Substitutions in an antibody Fv modelled against an alphaproteobacterial DNA-binding protein

The target was a DNA-binding protein from Alphaproteobacteria, possibly a single domain of it (residues written without a prefix): MLSKPFMTTQEIAELLKVREPTVRSWIHHQELRAIRLGREFRVAVKDLEAFVNEHATRAPSSGRETKDG

The starting Fv (heavy chain H: and light chain L:, each numbered sequentially): VH: QVQLVQSGAEVKKPGASVKVSCRASGYTFTDHAISWVRQAPGQGLEWMGWIYPAFDDTDYSQKLQGRVTMTTDTSTNTVYMELRTLQSDDTAVYYCAREPLSSKSEGSESYKYVWGQGTTVTVSS VL: DVVMTQSPLSLPVTLGQPASISCRSSQSLLLLNGVGSLNWFQQGPGQSPRRLIYKVSNRASGVPDRFSGSGSGTDFTLKISRVEAEDVGVYYCMQSLENPLTFGGGTKVEIK

Modelled complex:
Amino acid sequence: MLSKPFMTTQEIAELLKVREPTVRSWIHHQELRAIRLGREFRVAVKDLEAFVNEHATRAPSSGRETKDG
Amino acid sequence: QVQLVQSGAEVKKPGASVKVSCRASGYTFTDHAISWVRQAPGQGLEWMGWIYPAFDDTDYSQKLQGRVTMTTDTSTNTVYMELRTLQSDDTAVYYCAREPLSSKSEGSESYKYVWGQGTTVTVSS
Amino acid sequence: DVVMTQSPLSLPVTLGQPASISCRSSQSLLLLNGVGSLNWFQQGPGQSPRRLIYKVSNRASGVPDRFSGSGSGTDFTLKISRVEAEDVGVYYCMQSLENPLTFGGGTKVEIK
Repeated sequence: MLSKPFMTTQEIAELLKVREPTVRSWIHHQELRAIRLGREFRVAVKDLEAFVNEHATRAPSSGRETKDG
Repeated sequence: QVQLVQSGAEVKKPGASVKVSCRASGYTFTDHAISWVRQAPGQGLEWMGWIYPAFDDTDYSQKLQGRVTMTTDTSTNTVYMELRTLQSDDTAVYYCAREPLSSKSEGSESYKYVWGQGTTVTVSS
Repeated sequence: DVVMTQSPLSLPVTLGQPASISCRSSQSLLLLNGVGSLNWFQQGPGQSPRRLIYKVSNRASGVPDRFSGSGSGTDFTLKISRVEAEDVGVYYCMQSLENPLTFGGGTKVEIK
């Protein structure tokens, strides 16, 4: 569990070991919920946890997946 | 209806620049990132980068970094892709594509990938 | 970068028969909790690409149910249960987990 209520895209990239533009891409596609502060983003820790923990059902091998936005 | 309409074909000499436009309509322009993908003759698809029009946020493929610039004009809902220092292997069809929004329902128009018609750029001496 | 490898490169098919296309990624496309970020696109002759499948197995809106996707981790399959004339073209897988976004080399489906 992270000690901060919000994280930057750079902090998330470091935590998840991806390039920072990847995190911005997730935000732009609305896969990762964020608050926009001008040209920057802030992500609530619980929204990052939901993203990481995936609240959608895993894709089954039969080729079916359900998603709500 | 969502549409992306690109500028017409271009013929360029090596060393020149090309600026391809992609005019969006039928949705809120600043809500969706626009990616650019190119396809050399007889070849597969190559991602070039994306721009998020709300504040011109970009990421470019490492191969093209330094030669490509993407910008927007929100008054005309248009994205521009400029590729500089053209060489013959930049000959390709260049596509813009509107990226979907994953927060929307599957049936939503915003959940769809939408592609422009392509712009042929030919680089020849 | 994630390398996407498709097979076969060319797939001649008799009308009405099934077709199967394989795609393999150089690294798992699952984020920590198993979300697959694998898409399939179709490009007809002289046309722009269109998305057929997203998140491994979900058909995009308007895509006929003869198209299905499956797979996990690094191995993915697109199937066409009964090929129709309009299905000719080149099919690409694409990973959308991380930048740069990368495509497979393509599989050309043609009627023999």

All structures and binding effects reported here came from computational prediction, and none was measured.

The first trial made H:S103H, and predicted binding stayed about where it was. In the starting design, this CDR-H3 serine lay against target Q30 and hydrogen-bonded to it. Histidine can also form hydrogen bonds, but the variant could not be placed with confidence, so it was unclear whether the ring took over that role. The starting design remained the parent sequence.

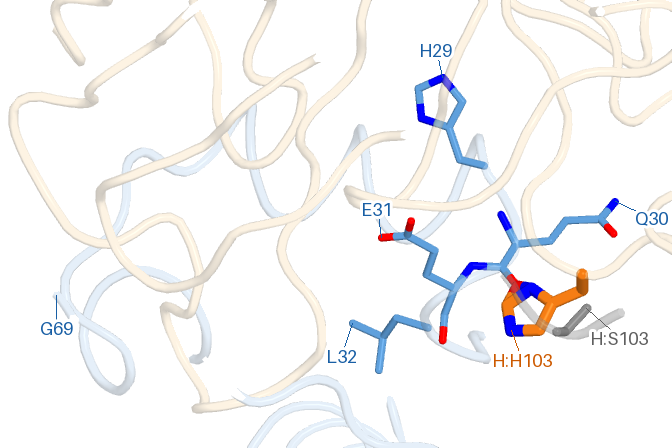
H:S103H near target H29, Q30 and E31, with the old side chain in gray, the new one in orange and target residues in blue. Only one of the repeated predictions is pictured each time, with dashes for its possible hydrogen bonds; the description keeps to bonds found in a majority of the models.

The next trial combined H:S102D with L:G34L. Relative to the parent sequence, predicted affinity was lowered. H:S102, in CDR-H3, had formed a main-chain hydrogen bond with target H29 and had also hydrogen-bonded to E31, whereas L:G34 in CDR-L1 had no stable contact. An aspartate beside E31 might have been repelled, but the variant had no reliable pose and neither substitution was tested alone.

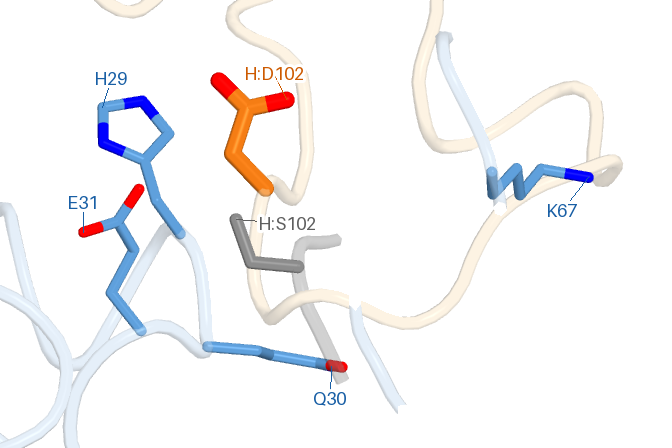
H:S102D beside target H29, Q30 and E31.

For H:K104E with L:N99H, the computed verdict was that binding worsened. H:K104 had only grazed target Q30, while L:N99 in CDR-L3 had made a backbone hydrogen bond to T22. Either the charge reversal in CDR-H3 or the larger ring near T22 could have been responsible, and the uncertain model did not distinguish them.

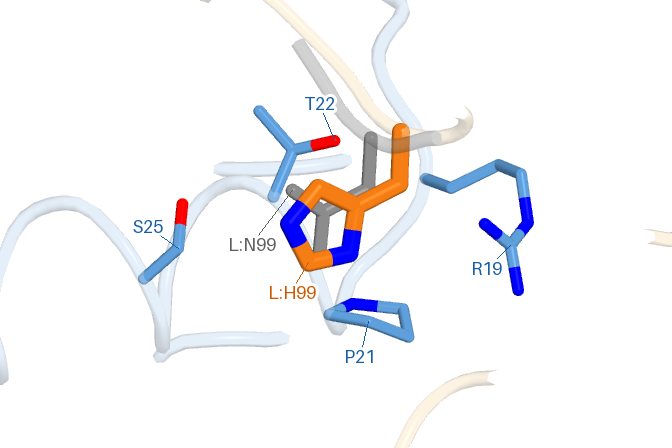
L:N99H with target R19, P21, T22 and S25.

The variant carrying H:Y52L and L:V35N was annotated as affinity-lowering in the prediction. H:Y52 of CDR-H2 had rested against target H28, and L:V35 of CDR-L1 had no persistent partner. Leucine lacks the flat face that an aromatic ring offers a histidine, which may have mattered, although the new contacts could not be established.

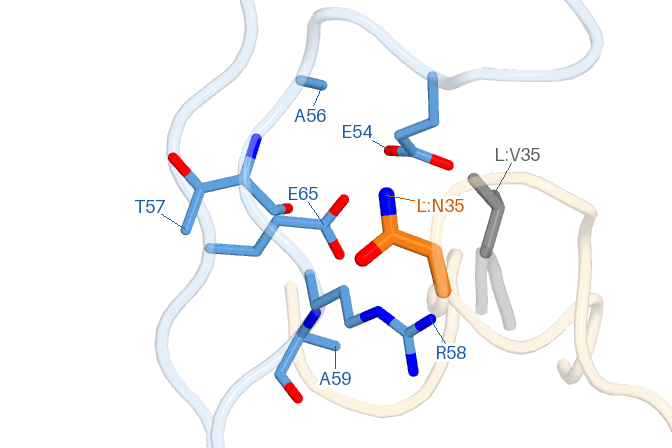
L:V35N, overlaid on the earlier design's pose, near target E54, A56 and R58.

In the H:D57E and H:T58I variant, the modelled interaction with the target was weakened. H:D57 had formed a salt bridge with R24 and a hydrogen bond with H28, both on a target helix, and the neighbouring H:T58 had made a backbone hydrogen bond to R24. Glutamate kept the charge but lengthened the side chain, possibly spoiling the fit to both partners. No dependable pose emerged, and the isoleucine may also have contributed.

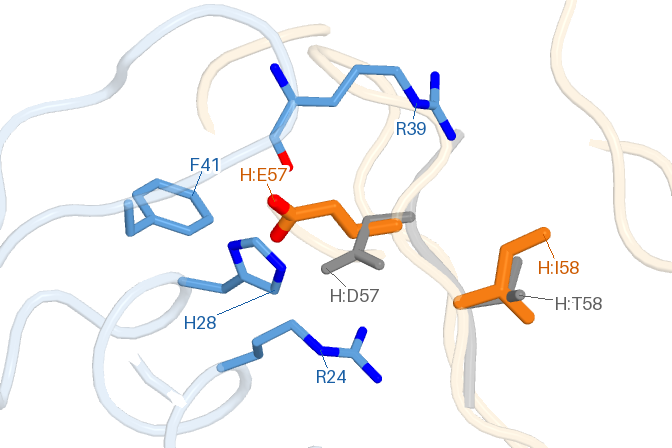
H:D57E and H:T58I, overlaid on the earlier design's pose, with target R24 and H28.

When H:A33R was paired with H:D57E, predicted binding went down. H:A33 in CDR-H1 had made no lasting contact, and the variant's placement was again uncertain. A second loss involving H:D57E was consistent with a preference for the shorter acid at R24 and H28, but a bulky, charged arginine in place of alanine could have been disruptive by itself.

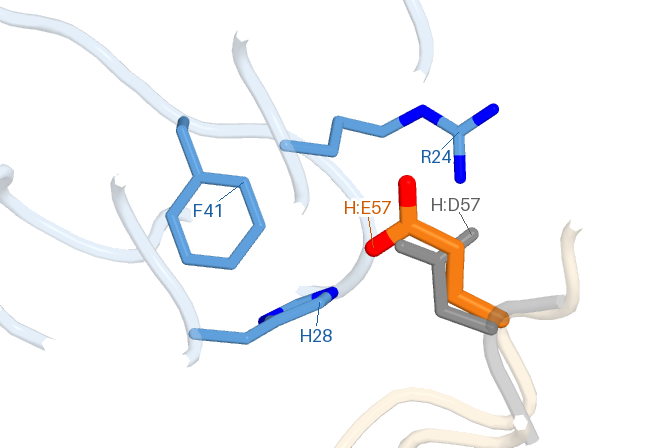
H:D57E, overlaid on the earlier design's pose, with target R24, H28 and F41.

Another trial introduced H:F55Y, which left the expected affinity about level with that of the parent sequence. This CDR-H2 phenylalanine had packed against target H28, R36, R39 and F41. In a shifted pose, tyrosine kept the backbone hydrogen bond to R39 and added a hydrogen bond to H28, but no longer packed against R39. The gain and loss may have offset each other, and the substitution was not carried forward.

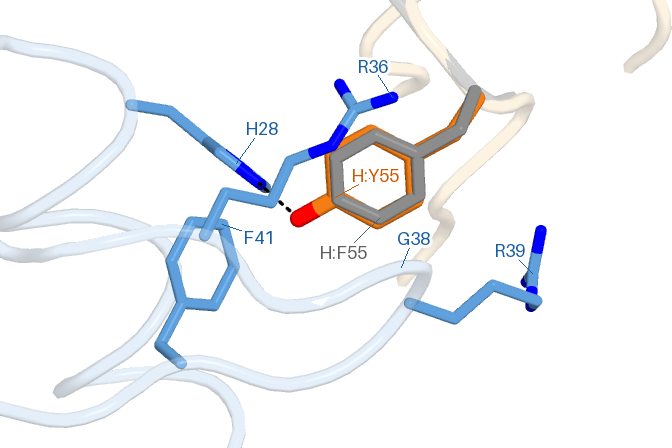
H:F55Y among target H28, R36, R39 and F41.

The predicted verdict on H:Y52S with H:D59R was poorer binding. Serine removed the ring that had met target H28, while arginine reversed the charge of a CDR-H2 residue that had formed a salt bridge with R19 and touched P21. Both were plausible liabilities, particularly a positive charge facing R19, but the model was too uncertain to show their effects.

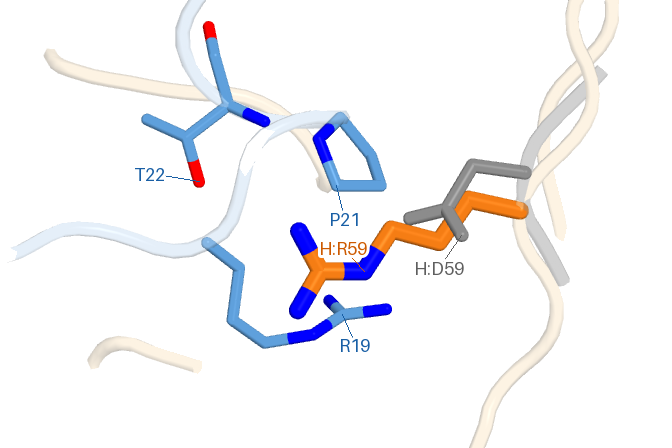
H:D59R, overlaid on the earlier design's pose, near target R19, P21 and T22.

The single substitution H:D59E was classed as lowering the computed affinity. It preserved the negative charge that had paired with target R19, yet gave no trustworthy pose. Charge alone therefore seemed insufficient, and the short reach of aspartate probably suited the space beside R19 and P21.

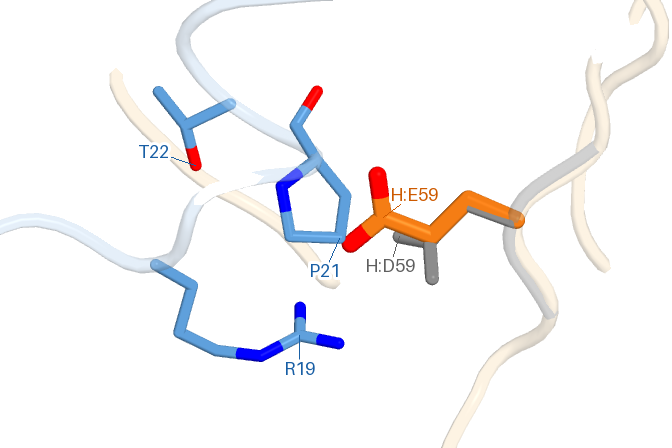
H:D59E, overlaid on the earlier design's pose, near target R19, P21 and T22.

In the H:L101F variant, the predicted interaction was weakened. This CDR-H3 leucine had lain against target H29 and Q30, where a helix gave way to a loop. A broad, rigid ring may have fitted poorly there, although the complex was not resolved well enough to confirm crowding.

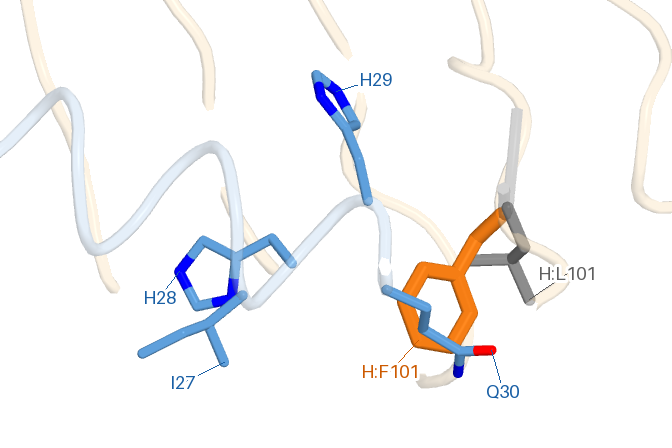
H:L101F, overlaid on the earlier design's pose, near target H28, H29 and Q30.

With H:D31T and H:S102K together, modelled binding stayed put. The slight contact of H:D31 in CDR-H1 with target H28 disappeared. H:K102 retained the main-chain hydrogen bond with H29 and lay against H29 and E31, but it lost the serine's hydrogen bond to E31 and formed no salt bridge. The pose shifted, and H:S103 lost its hydrogen bond to Q30. The main-chain bond evidently did not require serine. The parent sequence was unchanged.

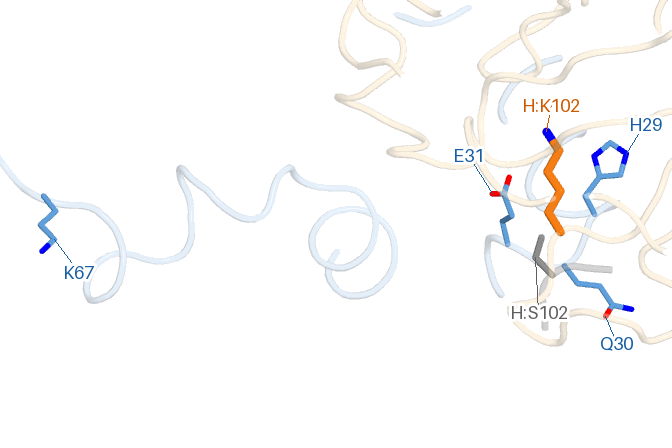
H:S102K beside target H29, Q30 and E31.

The next trial made L:N99S. Relative to the parent sequence, predicted affinity was raised. Serine kept the backbone hydrogen bond to target T22 and added one to R19. As the pose shifted, L:N33 came against H55 and L:L31 left W26. The smaller side chain may have let CDR-L3 settle closer to R19, an interpretation compatible with the earlier loss involving histidine here. This variant became the parent sequence.

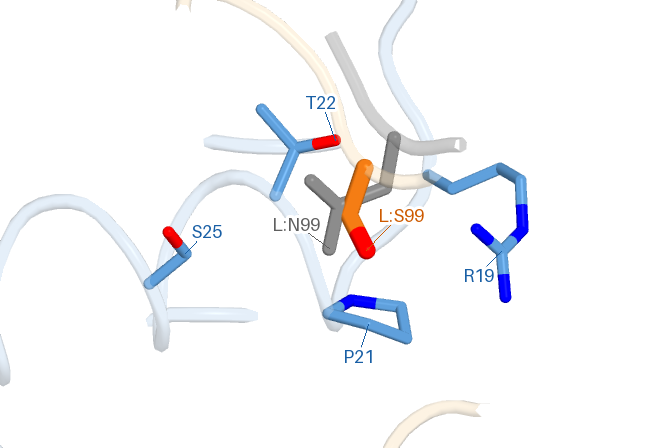
L:N99S with target R19, P21, T22 and S25.

For L:G34R with L:L97F, the computed verdict was greatly improved binding. L:G34 had scarcely reached target H55. Arginine instead formed a salt bridge with E31, hydrogen-bonded to the backbone of F51, packed against F51 and V52, and made a main-chain hydrogen bond with V52. Its long aliphatic stem and charged tip suited a hydrophobic patch bordered by acid, a combination that the leucine tried earlier could not supply. In CDR-L3, L:F97 kept the leucine's backbone hydrogen bond to W26 and added packing against that tryptophan.

The pose moved as well. L:L31 returned to W26, L:L32 met V52, and L:N33 exchanged its H55 contact for a main-chain hydrogen bond with V52. The gain could not be divided between the substitutions, and both entered the parent sequence.

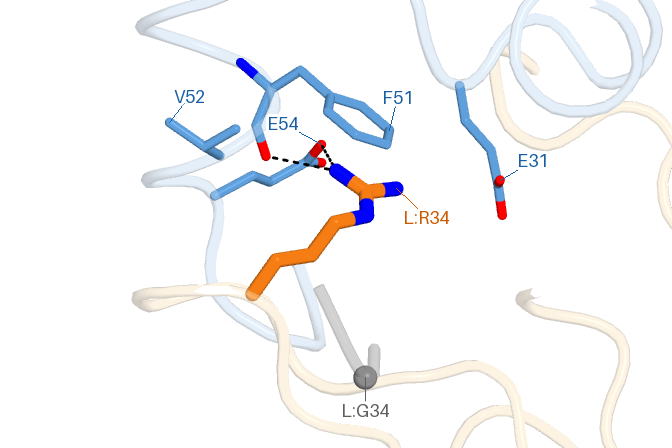
L:G34R with target E31, F51, V52 and E54, the old binder overlaid on the new pose.

Variant L:E98Y was annotated as enhancing predicted affinity. The CDR-L3 glutamate had touched target T22 without forming a salt bridge, whereas tyrosine packed against V18 in a target loop. Nearby, L:F97 gained contact with F51 and L:P100 with R19. Replacing an unpaired charge with a ring able to cover a hydrophobic side chain probably helped. The substitution was carried forward.

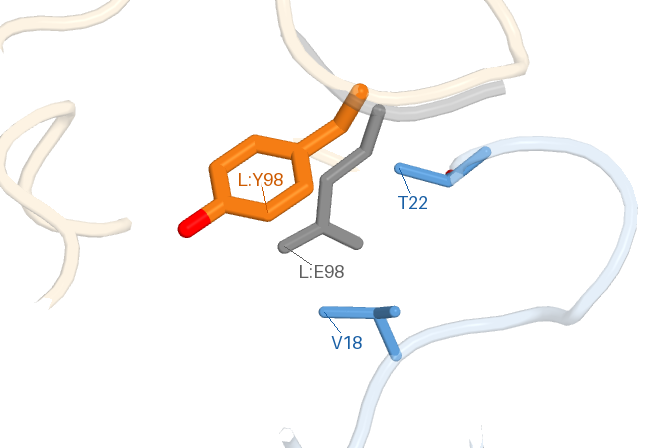
L:E98Y with target V18 and T22.

In the H:L101M variant, the modelled interaction was roughly preserved. Methionine stayed against target Q30 but not H29. H:S102 lost its hydrogen bond to E31, and H:S103 lost its contacts with Q30. These losses did not account for the level outcome, although a flexible chain may have been easier to accommodate than the phenylalanine tested in an earlier background. The parent sequence kept its leucine.

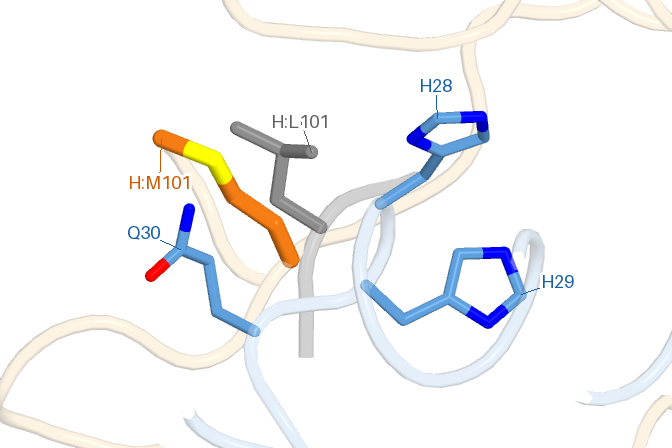
H:L101M near target H28, H29 and Q30.

When L:Y98F was combined with L:S99Y, predicted binding went down. L:F98 still packed against target V18. L:Y99 lay against R19, P21 and T22 and kept the backbone hydrogen bond to T22, but lost the one to R19. In the shifted pose, the salt bridge of H:D59 moved from R19 to R24, and L:D1 paired with R19 instead. H:W50 lost contact with P21, and H:S102 lost its hydrogen bond to E31. Bulk at L:99 seemed the likelier cause, given the earlier histidine and serine results, but an effect of L:Y98F was not excluded. Neither substitution was retained.

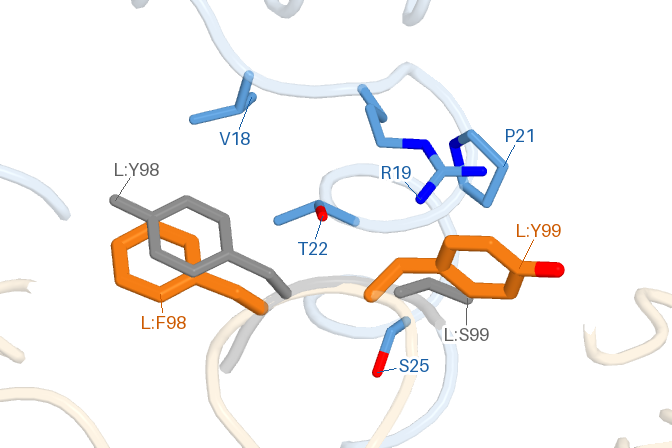
L:Y98F and L:S99Y with target V18, R19, P21 and T22.

The best design overall carried L:G34R, L:L97F, L:E98Y and L:N99S with the original heavy chain. Its interface was modelled with confidence, and it was predicted to bind far better than the starting design.

Its sequence was: VH: QVQLVQSGAEVKKPGASVKVSCRASGYTFTDHAISWVRQAPGQGLEWMGWIYPAFDDTDYSQKLQGRVTMTTDTSTNTVYMELRTLQSDDTAVYYCAREPLSSKSEGSESYKYVWGQGTTVTVSS VL: DVVMTQSPLSLPVTLGQPASISCRSSQSLLLLNRVGSLNWFQQGPGQSPRRLIYKVSNRASGVPDRFSGSGSGTDFTLKISRVEAEDVGVYYCMQSFYSPLTFGGGTKVEIK

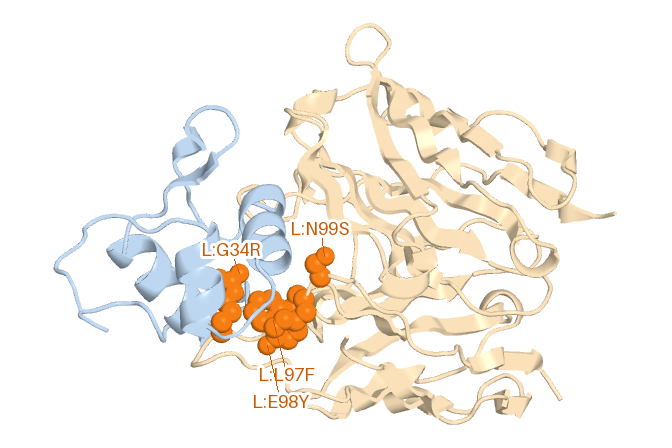
The whole final complex, with the target in pale blue, the binder in pale orange and side chains differing from the start as orange spheres.

Taken together, the predictions favored keeping the heavy-chain contacts: aromatic residues at H:50 and H:52 against the helix bearing H28, phenylalanine or tyrosine at H:55 against R36 and F41, and short acids at H:57 and H:59 for R24 and R19. Along H29, Q30 and E31, they supported retaining the hydrogen bonds of H:E99, H:S102 and H:S103, with leucine or methionine at H:101. In the light chain, they favored arginine at L:34, which in the best design lay across F51 and V52 and paired with both E31 and E54, together with phenylalanine at L:97 against W26 and F51. They also favored tyrosine at L:98 over V18, and a small serine at L:99 with backbone hydrogen bonds to R19 and T22. The clearest changes to avoid were lengthening the acid at H:59 and placing phenylalanine at H:101. Large rings at L:99, glutamate at H:57, arginine at H:59, aspartate at H:102 and loss of the H:52 ring also accompanied weaker predicted binding, although each was tested only alongside another substitution.